User: The target is a Restriction endonuclease type IV Mrr domain-containing protein from Oomycota: MLGTLRTNREKGLAFEQQVVRLMQTLNCELQATQQSRDGGIDHQGFWTLPDLEVDVVTQCKNESKPVGVHYVREFHGVLSFFPRTTMGLFASASGYSLYAQRFFLRMTHPAILCTVDTKSGRLTSFLLNDRAQTLLPKLTVGSLFVNQEHALALTYGDKILG
The starting minibinder is: QVKLEYPDKDPDYEKIIEKIEELLEKILNAKDKKELEKISEKAFDYIKKQASKAPKIIVYLALIALAIVMAQVIKKLLQKQ

Computed backbone of the complex, before any changes:
């Protein structure tokens, strides 16, 4: 009986907490919000880097299928209420559809699409649009793949994050 | 199979990445513990030598990849017993 699956709400909350813990390792402090109905925001906080601090708002989706374009479009609408100096961070457990990625590239607000493996808690993708890269000019994302295992590394200038 | 991805397409950095990938592939093909240790030491020395010339992210990725490759080979060699 104790092996019953978590509810969808419990899985979503666990994933949101997993994202908080992951982003803390990158010097980004996030706190949960209760304004998801009104603004579609799961967390708010700030990213402290050697030469700047950036306000961050997040939305998380722990679904078995890739995030579709309607979720990314909705997130863009929410971001329009924040200054262009606020970074949007979308976190998915299962990646993004091609249409979601195409829309993301055209967004007029700085945003990051990342994917987090729920089992390991590690990043498997971390994509910045042009506006996000302008806001974080020294951020570099690299990746590696060794057989079935892959990892990302992030640096800001000469400093390794994480 | 080993692949390191870095967004800057600078030819000098691509040559460094290719050499690192070559060394890591040799480690993946190590047949015993002695060979694993010798090739891993060679790979580490090469990465260390590049640390003053290459972007830190390449060096960091290379060190992570080395650790992963060594762990995979150690597991593989232990399973042959």
């Amino acid at each position: 009986m104790l092996g019953t699956l978590r509810t969808n709400r419990e899985k979503g909350l666990a994933f949101e907490q997993q994202v908080v813990r992951l982003m803390q390792t990158l010097n980004c402090e996030l706190q949960a919000t209760q304004q998801s109905r009104d603004g579609g925001i799961d967390h708010q906080g700030f990213w402290t880097l050697p030469d700047l601090e950036v306000d961050v708002v997040t939305q998380c989706k722990n679904e078995s299928k890739p995030v579709g374009v309607h979720y990314v479009r909705e997130f863009h609408g929410v971001l329009s209420f924040f200054p262009r100096t606020t970074m949007g961070l979308f976190a998915s457990a299962s990646g993004y559809s091609l249409y979601a990625q195409r829309f993301f590239l055209r967004m007029t607000h700085p945003a990051i699409l990342c994917t987090v493996d729920t089992k390991s808690g590690r990043l498997t993708s971390f994509l910045l649009n042009d506006r996000a890269q302008t806001l974080l000019p020294k951020l570099t994302v690299g990746s590696l793949f060794v057989n079935q295992e892959h990892a990302l590394a992030l640096t800001y200038g000469d400093k390794i994050l994480g | 199979q080993v692949k390191l991805e870095y967004p800057d397409k600078d030819p000098d950095y691509e040559k460094i990445i290719e050499k690192i990938e070559e060394l890591l592939e040799k480690i993946l093909n190590a047949k015993d513990k002695k060979e694993l240790e010798k090739i891993s030491e060679k790979a580490f020395d090469y990465i260390k030598k590049q640390a003053s010339k290459a972007p830190k992210i390449i060096v960091y990725l290379a060190l992570i990849a080395l650790a992963i490759v060594m762990a995979q080979v150690i597991k593989k060699l232990l399973q042959k017993q």
Where do they meet?

Advisor: The binder's first strand pairs with the target strand bearing Ser143 and Phe145. Its third helix lies across target Leu144, Val146, Ala153 and Ile160, reaching Asp158 at one end and Asn147 at the other. All structures and outcomes here are model predictions, untested by experiment.

User: What does Tyr60Leu/Ala65Leu do in the binder's third helix?

Advisor: Predicted affinity falls sharply. Tyr60 originally rests against target Ala153 and Ile160, while Ala65 grazes Leu144 and Val146. The mutant cannot be placed reliably. Crowding at 65 is possible, but the mutations' effects are inseparable.

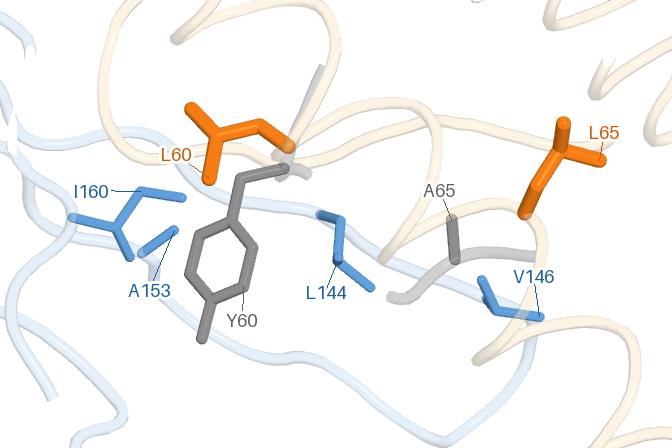
Tyr60Leu/Ala65Leu is overlaid on the earlier design's pose, with old side chains gray, new ones orange, and target Leu144, Val146, Ala153 and Ile160 blue. Throughout, dashed lines are the polar contacts of just the one model drawn; the discussion ignores those that don't recur across predictions.

User: And Lys56Glu, earlier in that helix?

Advisor: It is predicted to impair binding severely, leaving no dependable binding mode. Lys56 lies against target Asp158, so glutamate probably brings like charges together.

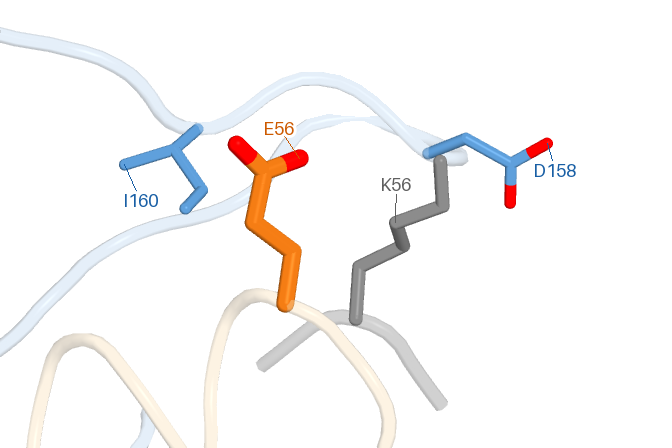
Lys56Glu is shown with target Asp158 and Ile160.

User: What about Lys3Arg/Lys56Ala?

Advisor: The modelled interaction gets much stronger, making this the running best. Arg3 keeps the backbone hydrogen bond to target Phe145, and Ala56 still touches Asp158, so a positive charge at 56 seems dispensable. Some contacts disappear, including binder Glu5's side-chain bond to target Ser143. The contacts don't explain the gain, and neither mutation can be credited alone.

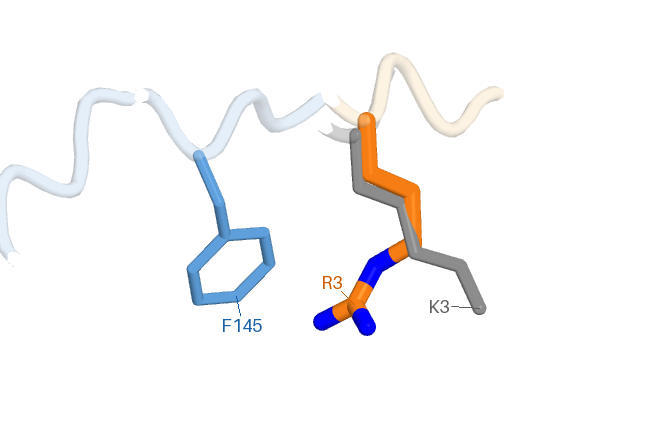
Lys3Arg is shown with target Phe145.

User: With those carried forward, how does Leu28Ala fare in the first helix?

Advisor: Predicted affinity drops steeply. Leu28 only brushes target Val146 and Asn147, and alanine loses that touch. So large an effect suggests leucine also supports the binder's fold.

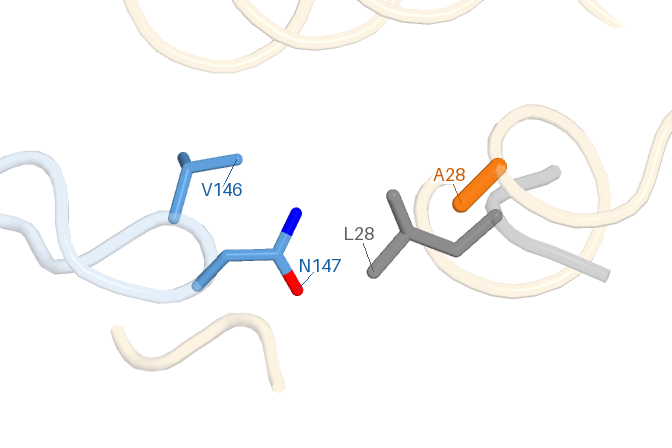
Leu28Ala is shown with target Val146 and Asn147.

User: What happens with Val2Ser, in the strand?

Advisor: The modelled interaction gets far weaker, with no reliable arrangement of the complex. Val2's faint contact with target Phe145 hardly explains this. Valine's branched, nonpolar side chain may help hold the strand in shape.

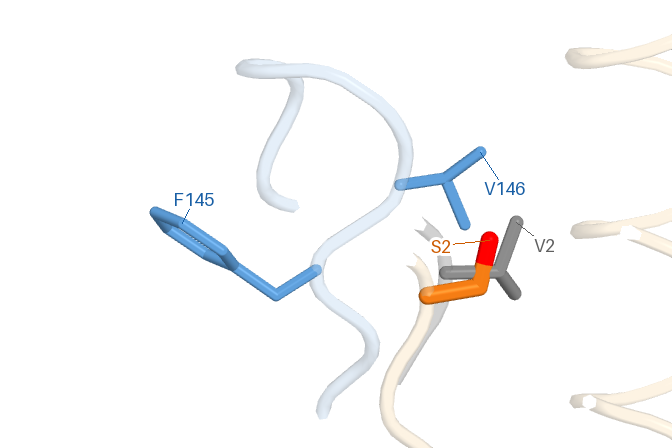
Val2Ser is shown with target Phe145 and Val146.

User: And Tyr60Met/Leu61Ser?

Advisor: The pair is predicted to impair binding greatly. Met60 retains target Ala153 and Ile160 but loses Gly162. Leu61 covers target Gly142, Ser143, Leu144 and Ala153, whereas serine just skims the last two. Lost hydrophobic packing is a plausible cause, though methionine may contribute.

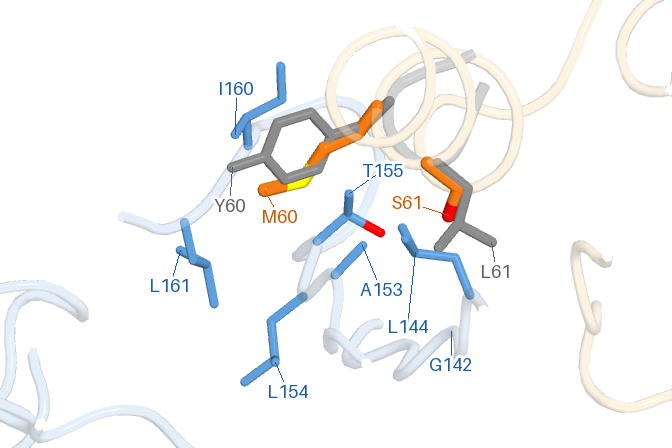
Tyr60Met/Leu61Ser is shown with target residues including Gly142, Leu144, Ala153 and Ile160.

User: What does Arg3Pro/Tyr60Val do?

Advisor: Predicted affinity falls a long way, and the binder's placement becomes uncertain. Proline lacks the backbone NH used in strand pairing, so it may disrupt the link to target Phe145. Valine, a poor helix former, also replaces the ring lying on target Ala153, Ile160 and Gly162. Either could be responsible.

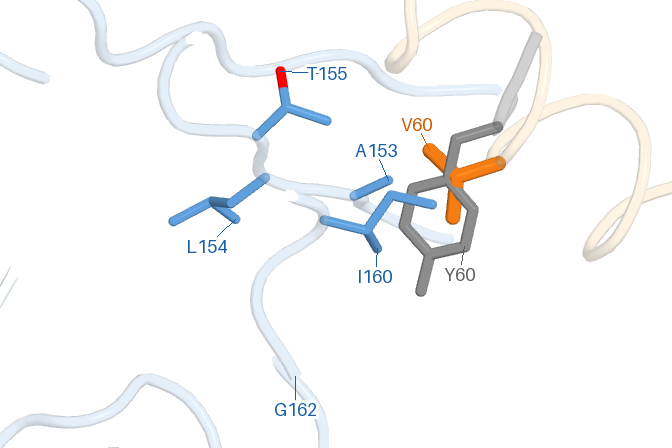
Tyr60Val is shown with target Ala153, Thr155, Ile160 and Gly162.

User: How about Ile64Trp/Gln72Arg?

Advisor: The modelled interaction gets much weaker, and no trustworthy complex emerges. In the running best, Ile64 contacts target Leu144, while Gln72 hydrogen-bonds to Asn147 and the Val146 backbone. Tryptophan may be too bulky, or arginine may fail to reproduce those bonds.

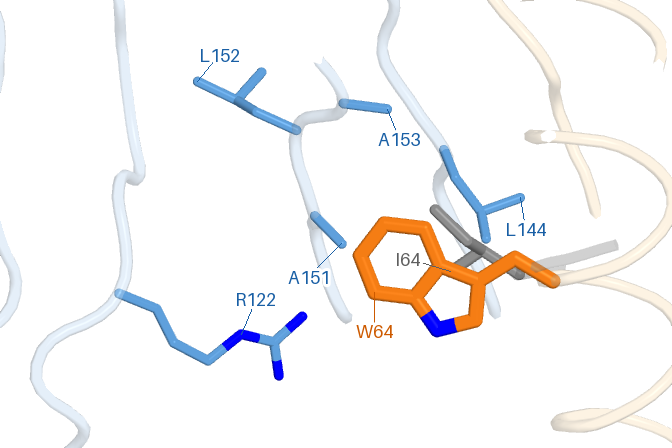
Ile64Trp is shown with target Arg122, Leu144, Ala151, Leu152 and Ala153.

User: And Ile64Lys?

Advisor: Predicted affinity rises, and this becomes the running best. Lysine keeps the contact with target Leu144 and adds a hydrogen bond to the Leu152 backbone, while binder Ile68 also reaches Leu144. A long hydrocarbon stem with a polar tip apparently suits this spot.

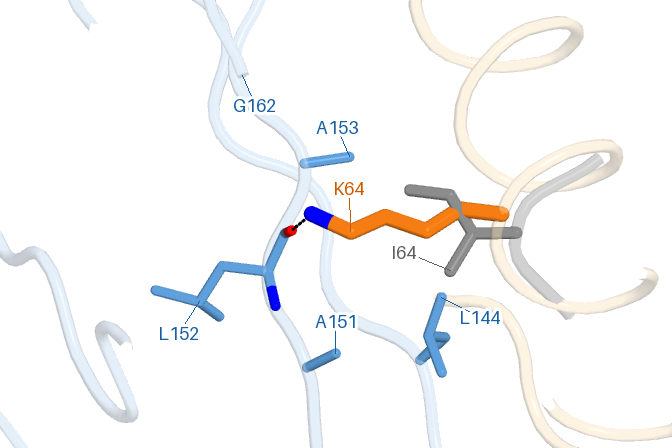
Ile64Lys is shown with target Leu144, Ala151, Leu152 and Ala153.

User: What follows from Val59Pro?

Advisor: It is predicted to impair binding badly, leaving the docking unresolved. Val59 has no consistent target contact here, so proline probably acts by distorting the helix that carries much of the interface.

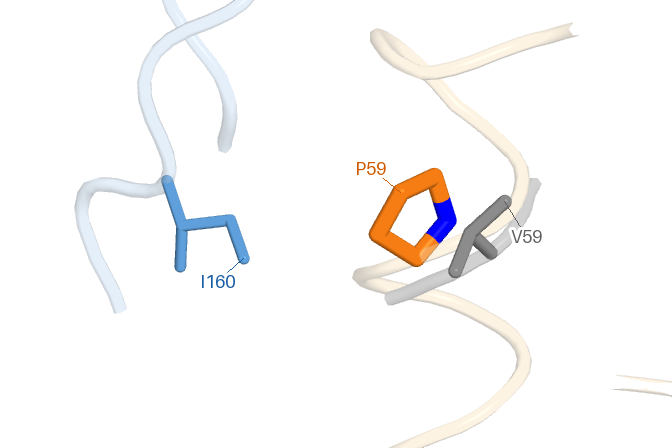
Val59Pro is overlaid on the earlier design's pose near target Ile160.

User: What about Tyr60Ala?

Advisor: The modelled interaction gets stronger, giving a new running best. Tyrosine touches target Ala153, Thr155, Ile160 and Gly162, whereas alanine keeps only Ile160. However, binder Ala56, Val59 and Ala65 gain contacts with target Thr155, Ile160 and Leu144 respectively, while binder Leu4 and Ile68 leave Leu144. Removing the ring may let the helix settle more favorably.

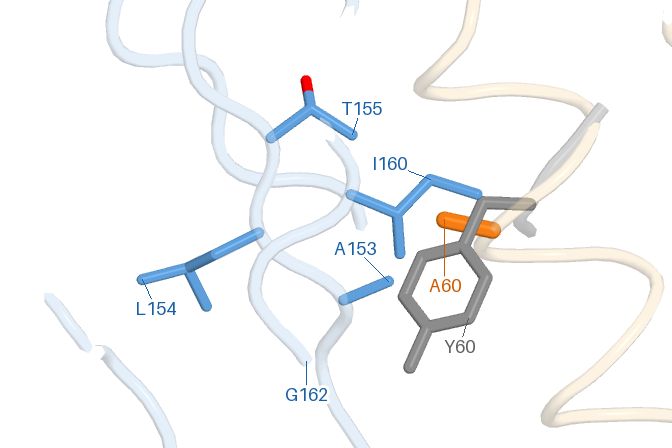
Tyr60Ala is shown with target Ala153, Thr155, Ile160 and Gly162.

User: Does Glu5Leu, in the strand, change anything?

Advisor: Predicted affinity is about the same, so Glu5 stays. Leucine preserves the backbone bond to target Ser143 and adds packing against Ser143 and Phe145, but binder Arg3 loses its packing on Phe145. The changes may cancel.

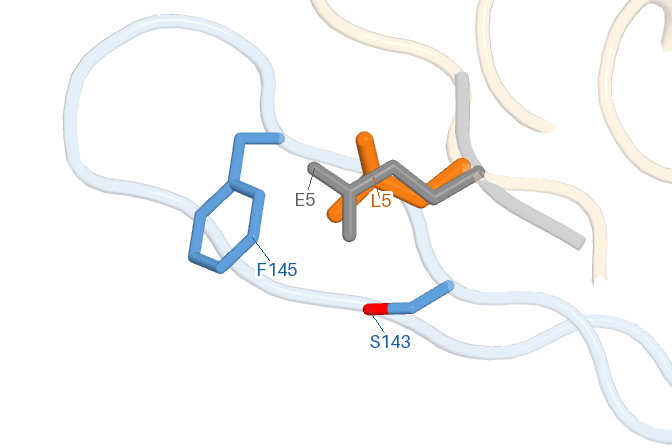
Glu5Leu is shown with target Ser143 and Phe145.

User: And Ala56Ile?

Advisor: The modelled interaction is essentially unchanged, and Ala56 is retained. Isoleucine keeps target Thr155 and Asp158 and reaches Ile160, which binder Val59 then loses. This looks like another even trade.

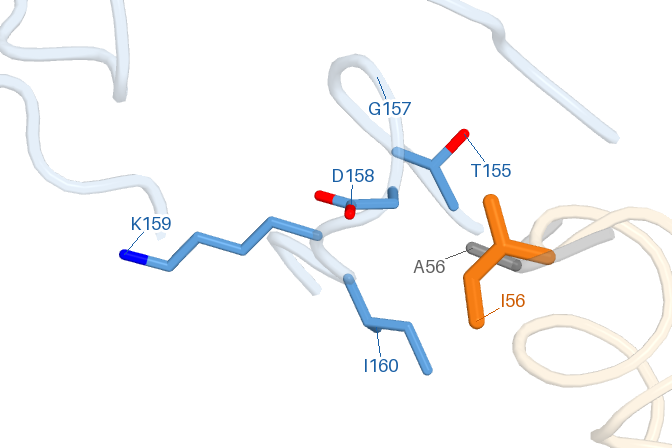
Ala56Ile is shown with target Thr155, Gly157, Asp158, Lys159 and Ile160.

User: How does Glu5Gln/Leu61Ala fare?

Advisor: Predicted affinity falls heavily. Gln5 loses the backbone bond to target Ser143, and Ala61 merely grazes Leu144 and Ala153. Binder Ile57 gains target Val141 and Leu154, but binder Arg3, Leu28 and Val59 shed contacts. Since position 5 tolerates leucine, shrinking Leu61 is the likelier cause, though it is never changed alone.

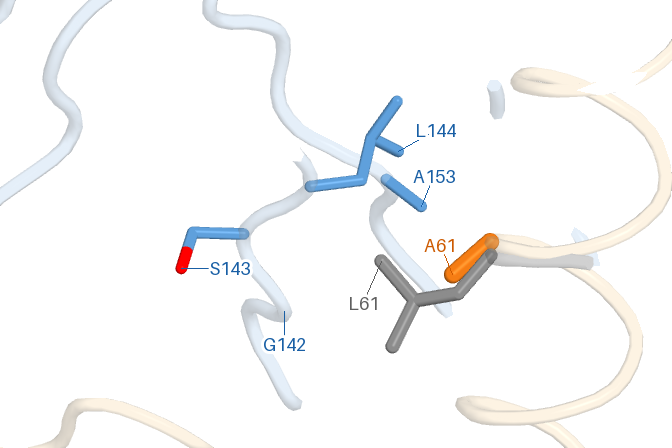
Leu61Ala is shown with target Gly142, Ser143, Leu144 and Ala153.

User: What about Ala65Gly?

Advisor: Predicted binding holds roughly steady, and the running best keeps alanine. Contact with target Leu144 fades at position 65 but returns at binder Leu4, while binder Ile68 loses target Glu149. The methyl group seems to matter little overall.

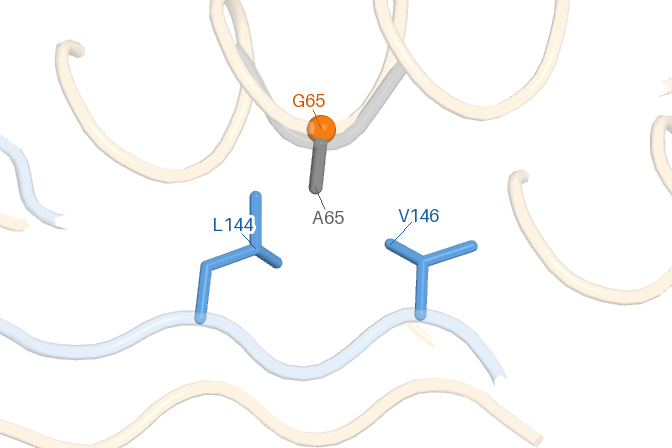
Ala65Gly is shown with target Leu144 and Val146.

User: And Ala60Met/Val69Met?

Advisor: The modelled interaction gets far weaker. Met60 adds target Ala153 and Gly162 to its Ile160 contact, and Met69 keeps Val146, but binder Arg3, Val59 and Ala65 lose packing. Bulk at 60 may undo the helix's closer fit, though Met69 could share the responsibility.

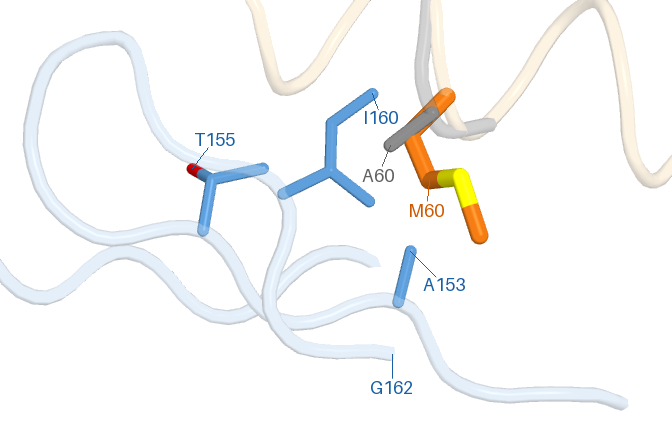
Ala60Met is shown with target Ala153, Thr155, Ile160 and Gly162.

User: Which design comes out best overall?

Advisor: Lys3Arg/Lys56Ala/Tyr60Ala/Ile64Lys has a confidently modelled interface and much higher predicted affinity than the start. Its sequence is: QVRLEYPDKDPDYEKIIEKIEELLEKILNAKDKKELEKISEKAFDYIKKQASKAPAIIVALALKALAIVMAQVIKKLLQKQ

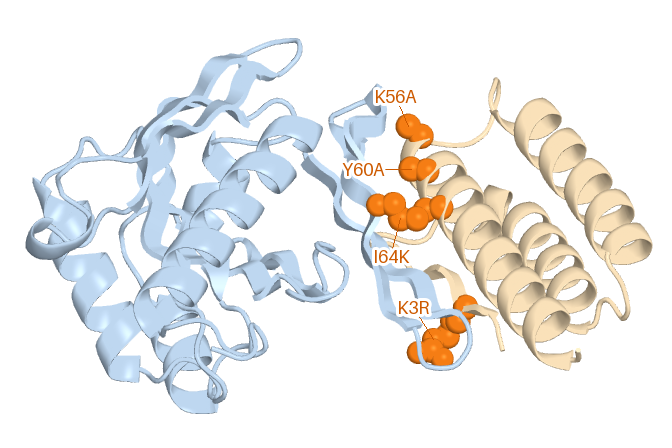
The final complex has the target pale blue, the binder pale orange and the changed side chains as orange spheres.

User: So what does this target want from a binder?

Advisor: The predictions favor a strand whose positions 1, 3 and 5 make backbone bonds to target Asn147, Phe145 and Ser143, beside an intact helix. That helix presents hydrophobic Ile57 and Leu61 around target Gly142 and Ala153, Ile68 and Val69 against Val146, and polar Gln72 toward Asn147, although none of these is varied alone.

The clearest preferences are small alanine at binder position 60, facing target Ile160, and lysine at 64, which spans target Leu144 and bonds to the Leu152 backbone. Binder Val2 and Leu28 are worth keeping despite their modest contacts. Position 5 accepts glutamate or leucine, 56 alanine or isoleucine, and 65 alanine or glycine.

The predictions disfavor negative charge beside target Asp158 and proline within the helix. Less certainly, since these changes come in pairs, they argue against proline in the strand, a smaller residue at 61, and added bulk at 64 or 65.